Side-chain changes in a minibinder designed against a NadR/Ttd14 AAA domain-containing protein

The target is a bacterial NadR/Ttd14 AAA domain-containing protein.

Target sequence: MKIALIGSSSTGKSTLARLLAKELALPLIREQARVVLAEMGKTLKELRANPDDILKFQHAVLEHQIASEIECAESGFVSDRSVFDNLTLYLRHCPVTSPGVEHYRETVLAHYREYPYDILVFLRPGEFPMEADGVRTPEPLYQAQVDGMILAILNLFCVPYFEVAGTPTQRVAAVKEIIEKISPHWLEERSKA

Starting binder sequence: MDFRDFTKLFLEFVKENSGEDGFKIFLYLVMFFKERDENGEFSDMSYRELFEDFVKYYRKNRR

All structures and outcomes described here come from a predictive model, not from measurement, and real binding may differ.

The first variant, p.Phe3Val/p.Phe10Asp/p.Lys34Gln, ranks far worse than the starting binder, which remains the working design. In that design, first-helix Phe3 lies against target Leu141, Ala144 and Gln145, and Phe10 covers target Ala152. Lys34, on the second helix, hydrogen-bonds to the target backbone at Leu91, Arg92 and Cys94. The variant cannot be placed reliably, but removing both rings and the lysine's long, charged arm plausibly weakens all these patches.

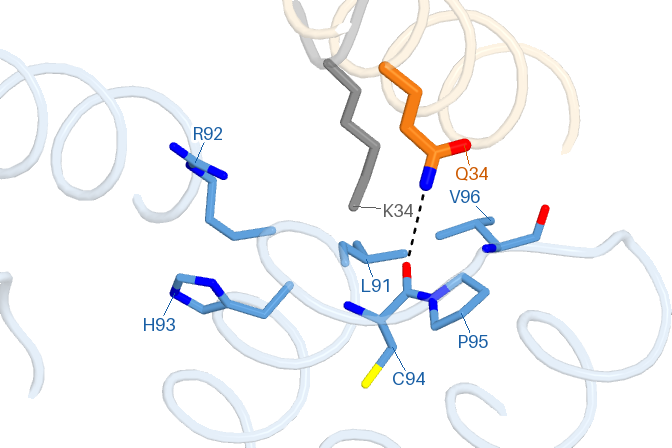
The p.Lys34Gln change beside target Leu91, Arg92 and Cys94, with the old side chain gray, the new one orange and target residues blue. These views use one predicted model apiece and draw its polar contacts as dashes; the text counts only contacts that most of the models share.

With p.Met1Leu/p.Arg4Glu/p.Thr7Val/p.Phe26Glu, the binder is much less likely to bind, by the model, and has no dependable placement. Binder Arg4 normally forms salt bridges with target Asp147 and Glu163, which a glutamate would probably repel. Valine lacks the hydroxyl that lets Thr7 hydrogen-bond to the backbone of target Gly148. Glu26 would also bring charge into the nonpolar patch of target Leu91, Met149, Ala152, Ile153 and Leu156, which Phe26 occupies.

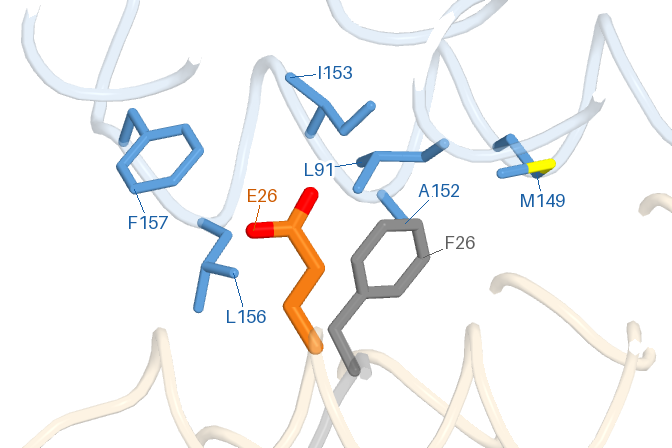
The p.Phe26Glu change among target Leu91, Met149, Ala152, Ile153, Leu156 and Phe157.

The modelled interaction also gets much weaker with p.Arg4Lys/p.Gly22Lys/p.Val30Ser. Binder Lys4 keeps the positive charge but loses the salt bridges, only grazing target Arg124, so charge alone seems insufficient here. Ser30 merely brushes target Leu91, against which valine sat firmly, and binder Thr7 loses its hydrogen bond. A new contact between Lys22 and target Leu156 does not compensate.

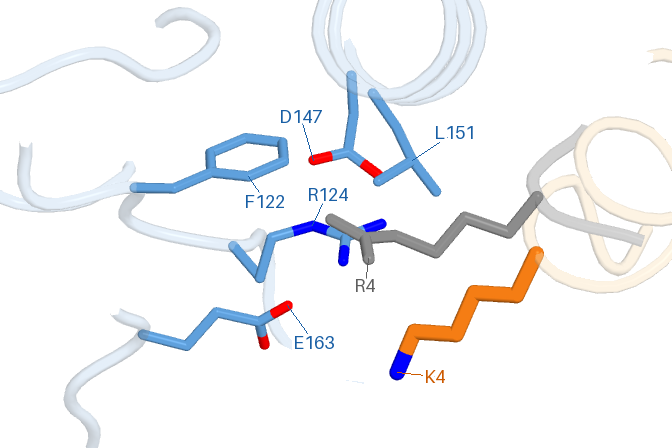
The p.Arg4Lys change with target Phe122, Arg124, Asp147, Leu151 and Glu163.

Variant p.Phe3Lys/p.Tyr47Arg/p.Lys56Glu/p.Tyr58Leu is predicted to weaken binding greatly. Binder Lys3 keeps none of the phenylalanine's contacts, and Leu11 leaves target Leu156. The other changes lie on the third helix, with no lasting hold on the target before or after. Loss of the ring is the most direct explanation, although the third-helix changes could disturb the binder's own fold.

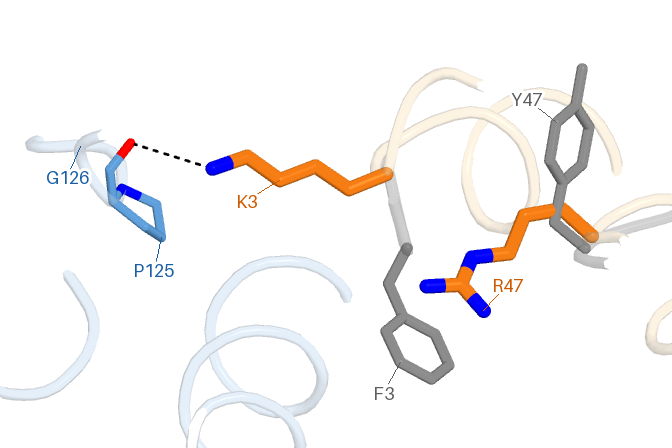
The p.Phe3Lys/p.Tyr47Arg changes with target Pro125 and Gly126, the old binder superimposed on the new pose.

Variant p.Phe3Tyr/p.Phe10Tyr/p.Phe23Ile ranks far below the working design. Binder Tyr3 loses target Leu141, while Tyr10 keeps Ala152 and adds Leu156. On the second helix, Phe23 spans target Leu91, Val101, Arg105 and Phe157, whereas isoleucine reaches only the last two. Binder Phe26 also loses target Met149. These chemically mild changes appear, together, to leave the nonpolar surface less well covered.

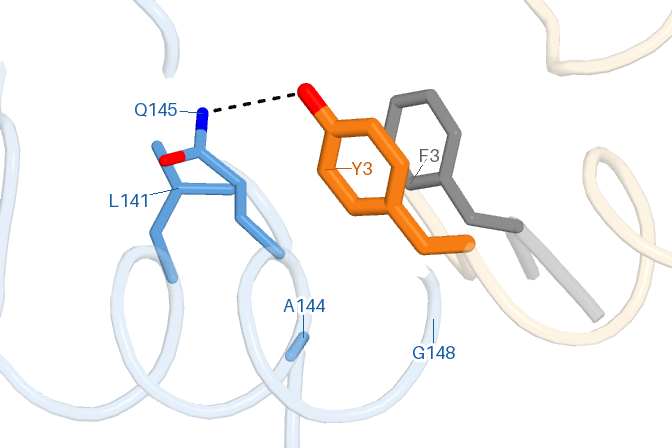
The p.Phe3Tyr change beside target Leu141, Ala144, Gln145 and Gly148.

The combination p.Arg4Phe/p.Leu11Glu/p.Phe26Pro is expected to hurt severely, and the model finds no convincing arrangement for it. Binder Phe4 cannot form salt bridges, and Glu11 puts a charge where leucine met target Asn155 and Leu156. Proline at 26 removes the central ring and, lacking a backbone amide hydrogen, may distort the second helix.

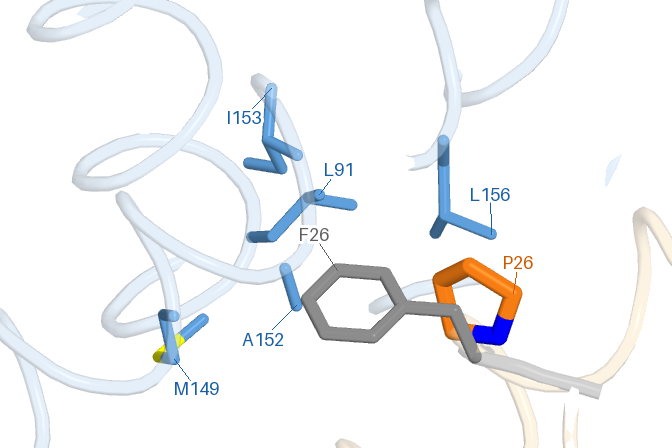
The p.Phe26Pro change near target Leu91, Met149, Ala152, Ile153 and Leu156, the variant superimposed on the earlier design's pose.

For p.Phe3Ile/p.Thr7Trp/p.Phe26Tyr/p.Val30Trp, predicted binding is much weaker. Binder Tyr26 retains the phenylalanine's partners and adds a hydrogen bond to the backbone of target Met149, while Trp30 extends to target Arg92 and Met149. However, Ile3 only skims target Ala144, and Trp7 gives up the Gly148 hydrogen bond and the Leu151 contact. The gains on the second helix may be outweighed by a poorer fit of the first.

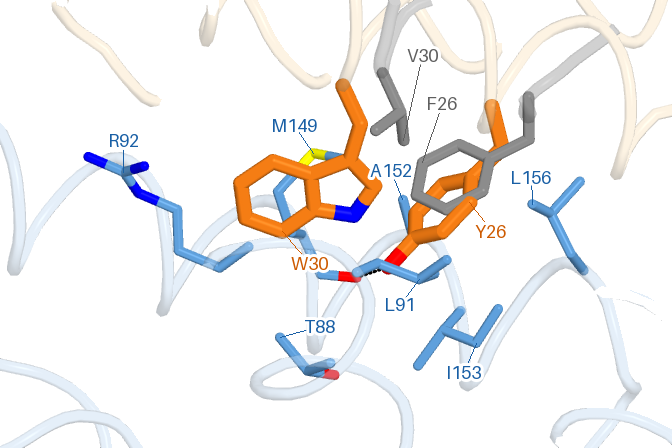
The p.Phe26Tyr/p.Val30Trp changes with target Leu91, Arg92, Met149, Ala152, Ile153 and Leu156.

Variant p.Met31Glu/p.Asp37Asn/p.Ser43Gly ranks better and becomes the working design. At the end of the second helix, Asn37 exchanges the aspartate's salt bridge with target Arg92 for a hydrogen bond to target Gln145. Glu31 rests on target Val96, which methionine hardly reached, and loop residue 43 stays clear of the target. Binder Lys34 now lies against target Arg92 but loses its hydrogen bond there. No single change can be credited, but the salt bridge appears dispensable.

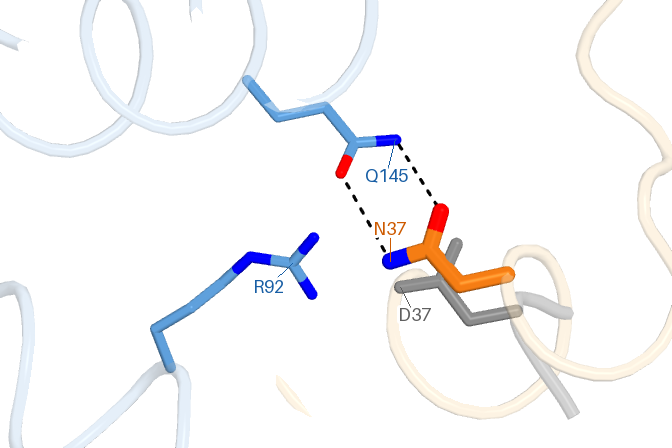
The p.Asp37Asn change with target Arg92 and Gln145.

Against this new working design, p.Asp2Tyr/p.Asp21Trp/p.Phe23Tyr/p.Phe26Leu is far less likely to bind, by the model. Binder Leu26 holds only target Ile153 and Leu156, Tyr23 loses target Val101, and Trp21 finds no stable partner. Tyr2 trades a salt bridge with target Arg124 for contacts with Glu127 and Phe128. The binder shifts position, and its Phe3 leaves target Leu141. Thinner coverage of the central patch may contribute to that movement.

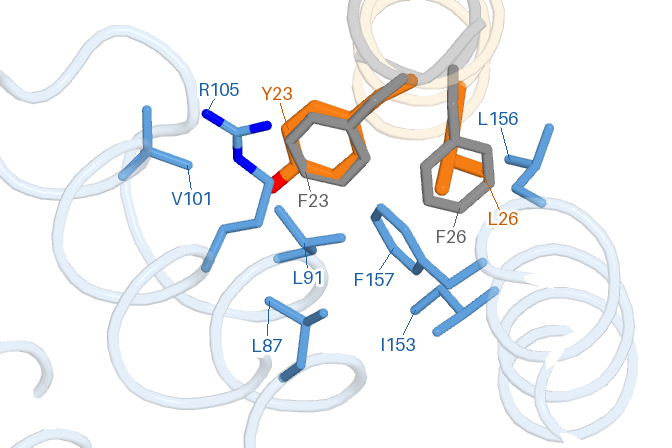
The p.Phe23Tyr/p.Phe26Leu changes with target Leu91, Val101, Arg105, Ile153, Leu156 and Phe157.

A large drop in rank accompanies p.Phe3Tyr/p.Phe23Gln/p.Phe26Leu/p.Lys34Tyr, whose position on the target is uncertain. Both interface rings of the binder's second helix are gone, one replaced by a polar amide. Tyr34 also lacks the ammonium group that suits the backbone carbonyls of target Leu91 and Cys94, so this helix probably loses nonpolar and polar attachments together.

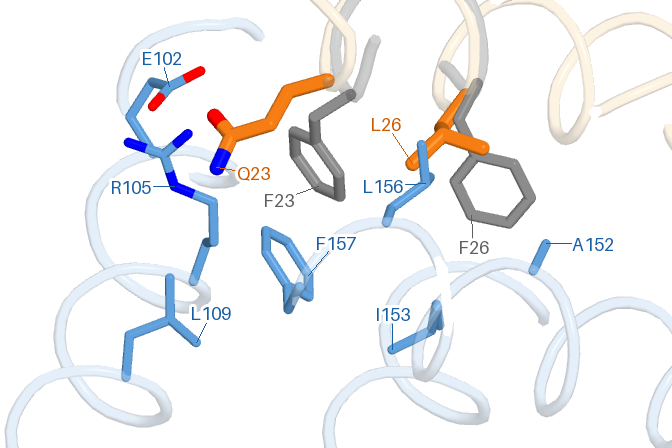
The p.Phe26Leu/p.Phe23Gln changes near target Arg105, Ile153, Leu156 and Phe157, the variant superimposed on the earlier design's pose.

Variant p.Asp5Lys/p.Ser18Pro/p.Phe33Ile/p.Ser46Thr is predicted to strengthen binding and is carried forward as the working design. Of the changed residues, only second-helix Ile33 engages the target, meeting Gln145 where phenylalanine had no persistent contact. Binder Phe10 gains target Leu156 and Leu27 gains target Leu91, while Arg4 lies less snugly against target Phe122, Asp147 and Leu151. The branched isoleucine may fit better, but the other changes could equally act through the binder's conformation.

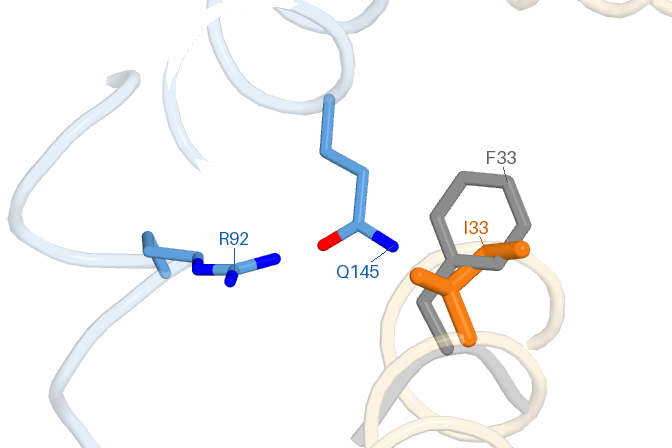
The p.Phe33Ile change beside target Arg92 and Gln145.

The modelled interaction gets weaker with p.Phe10Ala/p.Glu31Asp/p.Phe42Trp. Binder Asp31 still meets target Val96, and Trp42, in a loop, still meets target Leu141. Ala10 reaches neither target Ala152 nor Leu156, although binder Leu11 picks up Ala152. The missing ring is the likeliest cause, since the other changed positions keep their partners.

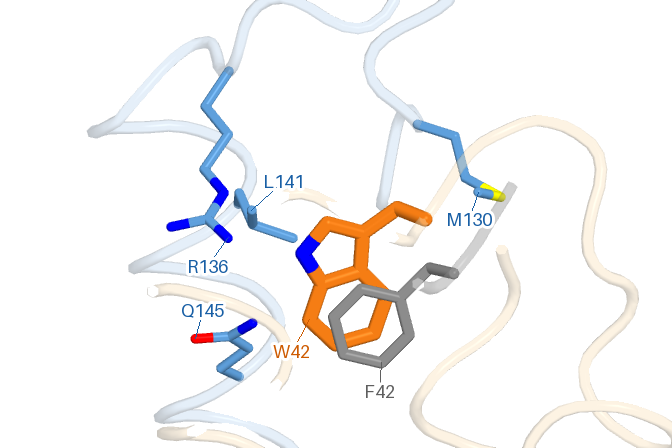
The p.Phe42Trp change near target Met130, Arg136, Leu141 and Gln145.

Variant p.Phe10Arg/p.Val14Met/p.Ile33Ser is expected to hurt considerably. Binder Arg10 keeps target Leu156 but loses Ala152, and brings charge to a nonpolar surface. Met14 loses valine's contact with target Leu156, and Ser33 no longer holds target Gln145. Binder Phe3 also comes away from target Leu141 and Ala144, suggesting that the first helix loosens along its length.

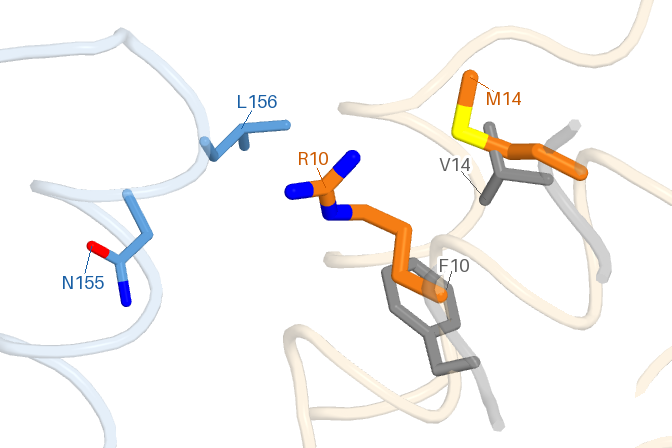
The p.Phe10Arg/p.Val14Met changes with target Asn155 and Leu156, the old binder superimposed on the new pose.

With p.Phe3Tyr/p.Thr7Val/p.Phe23Ala, the binder ranks worse. Its Tyr3 keeps target Ala144 but exchanges Leu141 and Gln145 for Phe128. Val7 stays against target Leu151 and Ala152 without the Gly148 hydrogen bond, and Ala23 falls short of target Leu91 and Val101. The contacts do not explain why this decline is smaller than for p.Phe3Tyr/p.Phe10Tyr/p.Phe23Ile, which was made from a different working design.

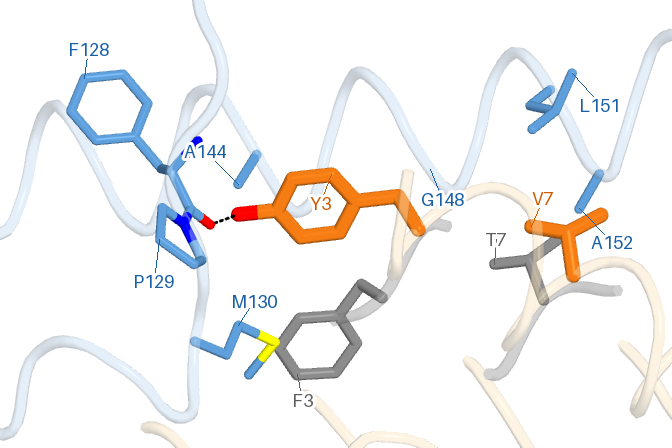
The p.Phe3Tyr/p.Thr7Val changes with target Phe128, Ala144, Gly148, Leu151 and Ala152.

Variant p.Phe10Trp/p.Phe23Arg/p.Phe26Met is predicted to bind far more weakly, and no reliable complex emerges. Binder Arg23 would place a positive charge beside target Arg105, Met26 replaces a rigid ring with a flexible chain, and Trp10 may fit less well against target Ala152 and Leu156. Their separate effects cannot be distinguished.

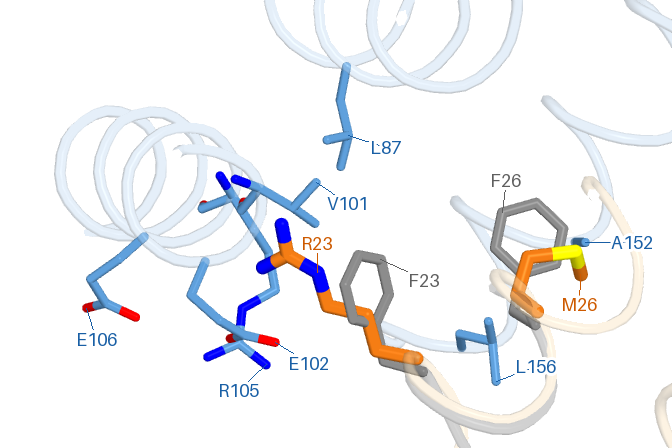
The p.Phe23Arg/p.Phe26Met changes near target Val101, Arg105, Ala152 and Leu156, the variant superimposed on the earlier design's pose.

The best design overall is therefore p.Asp5Lys/p.Ser18Pro/p.Met31Glu/p.Phe33Ile/p.Asp37Asn/p.Ser43Gly/p.Ser46Thr. It ranks far better than the starting binder, and its interface is predicted with confidence.

Final binder sequence: MDFRKFTKLFLEFVKENPGEDGFKIFLYLVEFIKERNENGEFGDMTYRELFEDFVKYYRKNRR

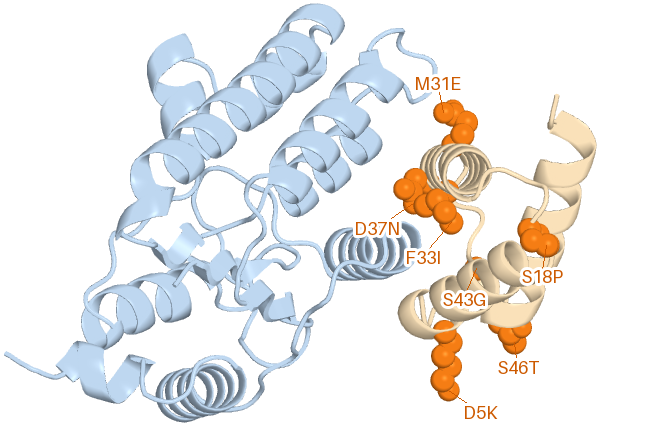
The final complex, with the target pale blue, the binder pale orange and side chains that differ from the start as orange spheres.

The predictions favor a binder whose first two helices cover the target's nonpolar surface with phenylalanines. Binder Phe26 sits centrally among target Leu91, Met149, Ala152, Ile153 and Leu156, with Phe23 extending to Val101, Arg105 and Phe157. Phe10 covers target Ala152 and Leu156, and Phe3 covers Leu141, Ala144 and Gln145. Every variant replacing one of these rings ranks worse, although each carries other changes too. Aliphatic Leu11, Val14, Leu27 and Val30 fill in around them.

The favored polar anchors are binder Thr7 and Lys34, hydrogen-bonded to the target backbone at Gly148 and at Leu91, Arg92 and Cys94 respectively, and Arg4, paired with target Asp147. The predicted gains come from variants that preserve this core and alter its periphery, placing binder Glu31 against target Val96, and Ile33 and Asn37 against target Gln145. The model's results argue against charged residues on the nonpolar patch, proline at binder position 26, smaller side chains or tyrosine in place of these phenylalanines, and loss of the polar anchors.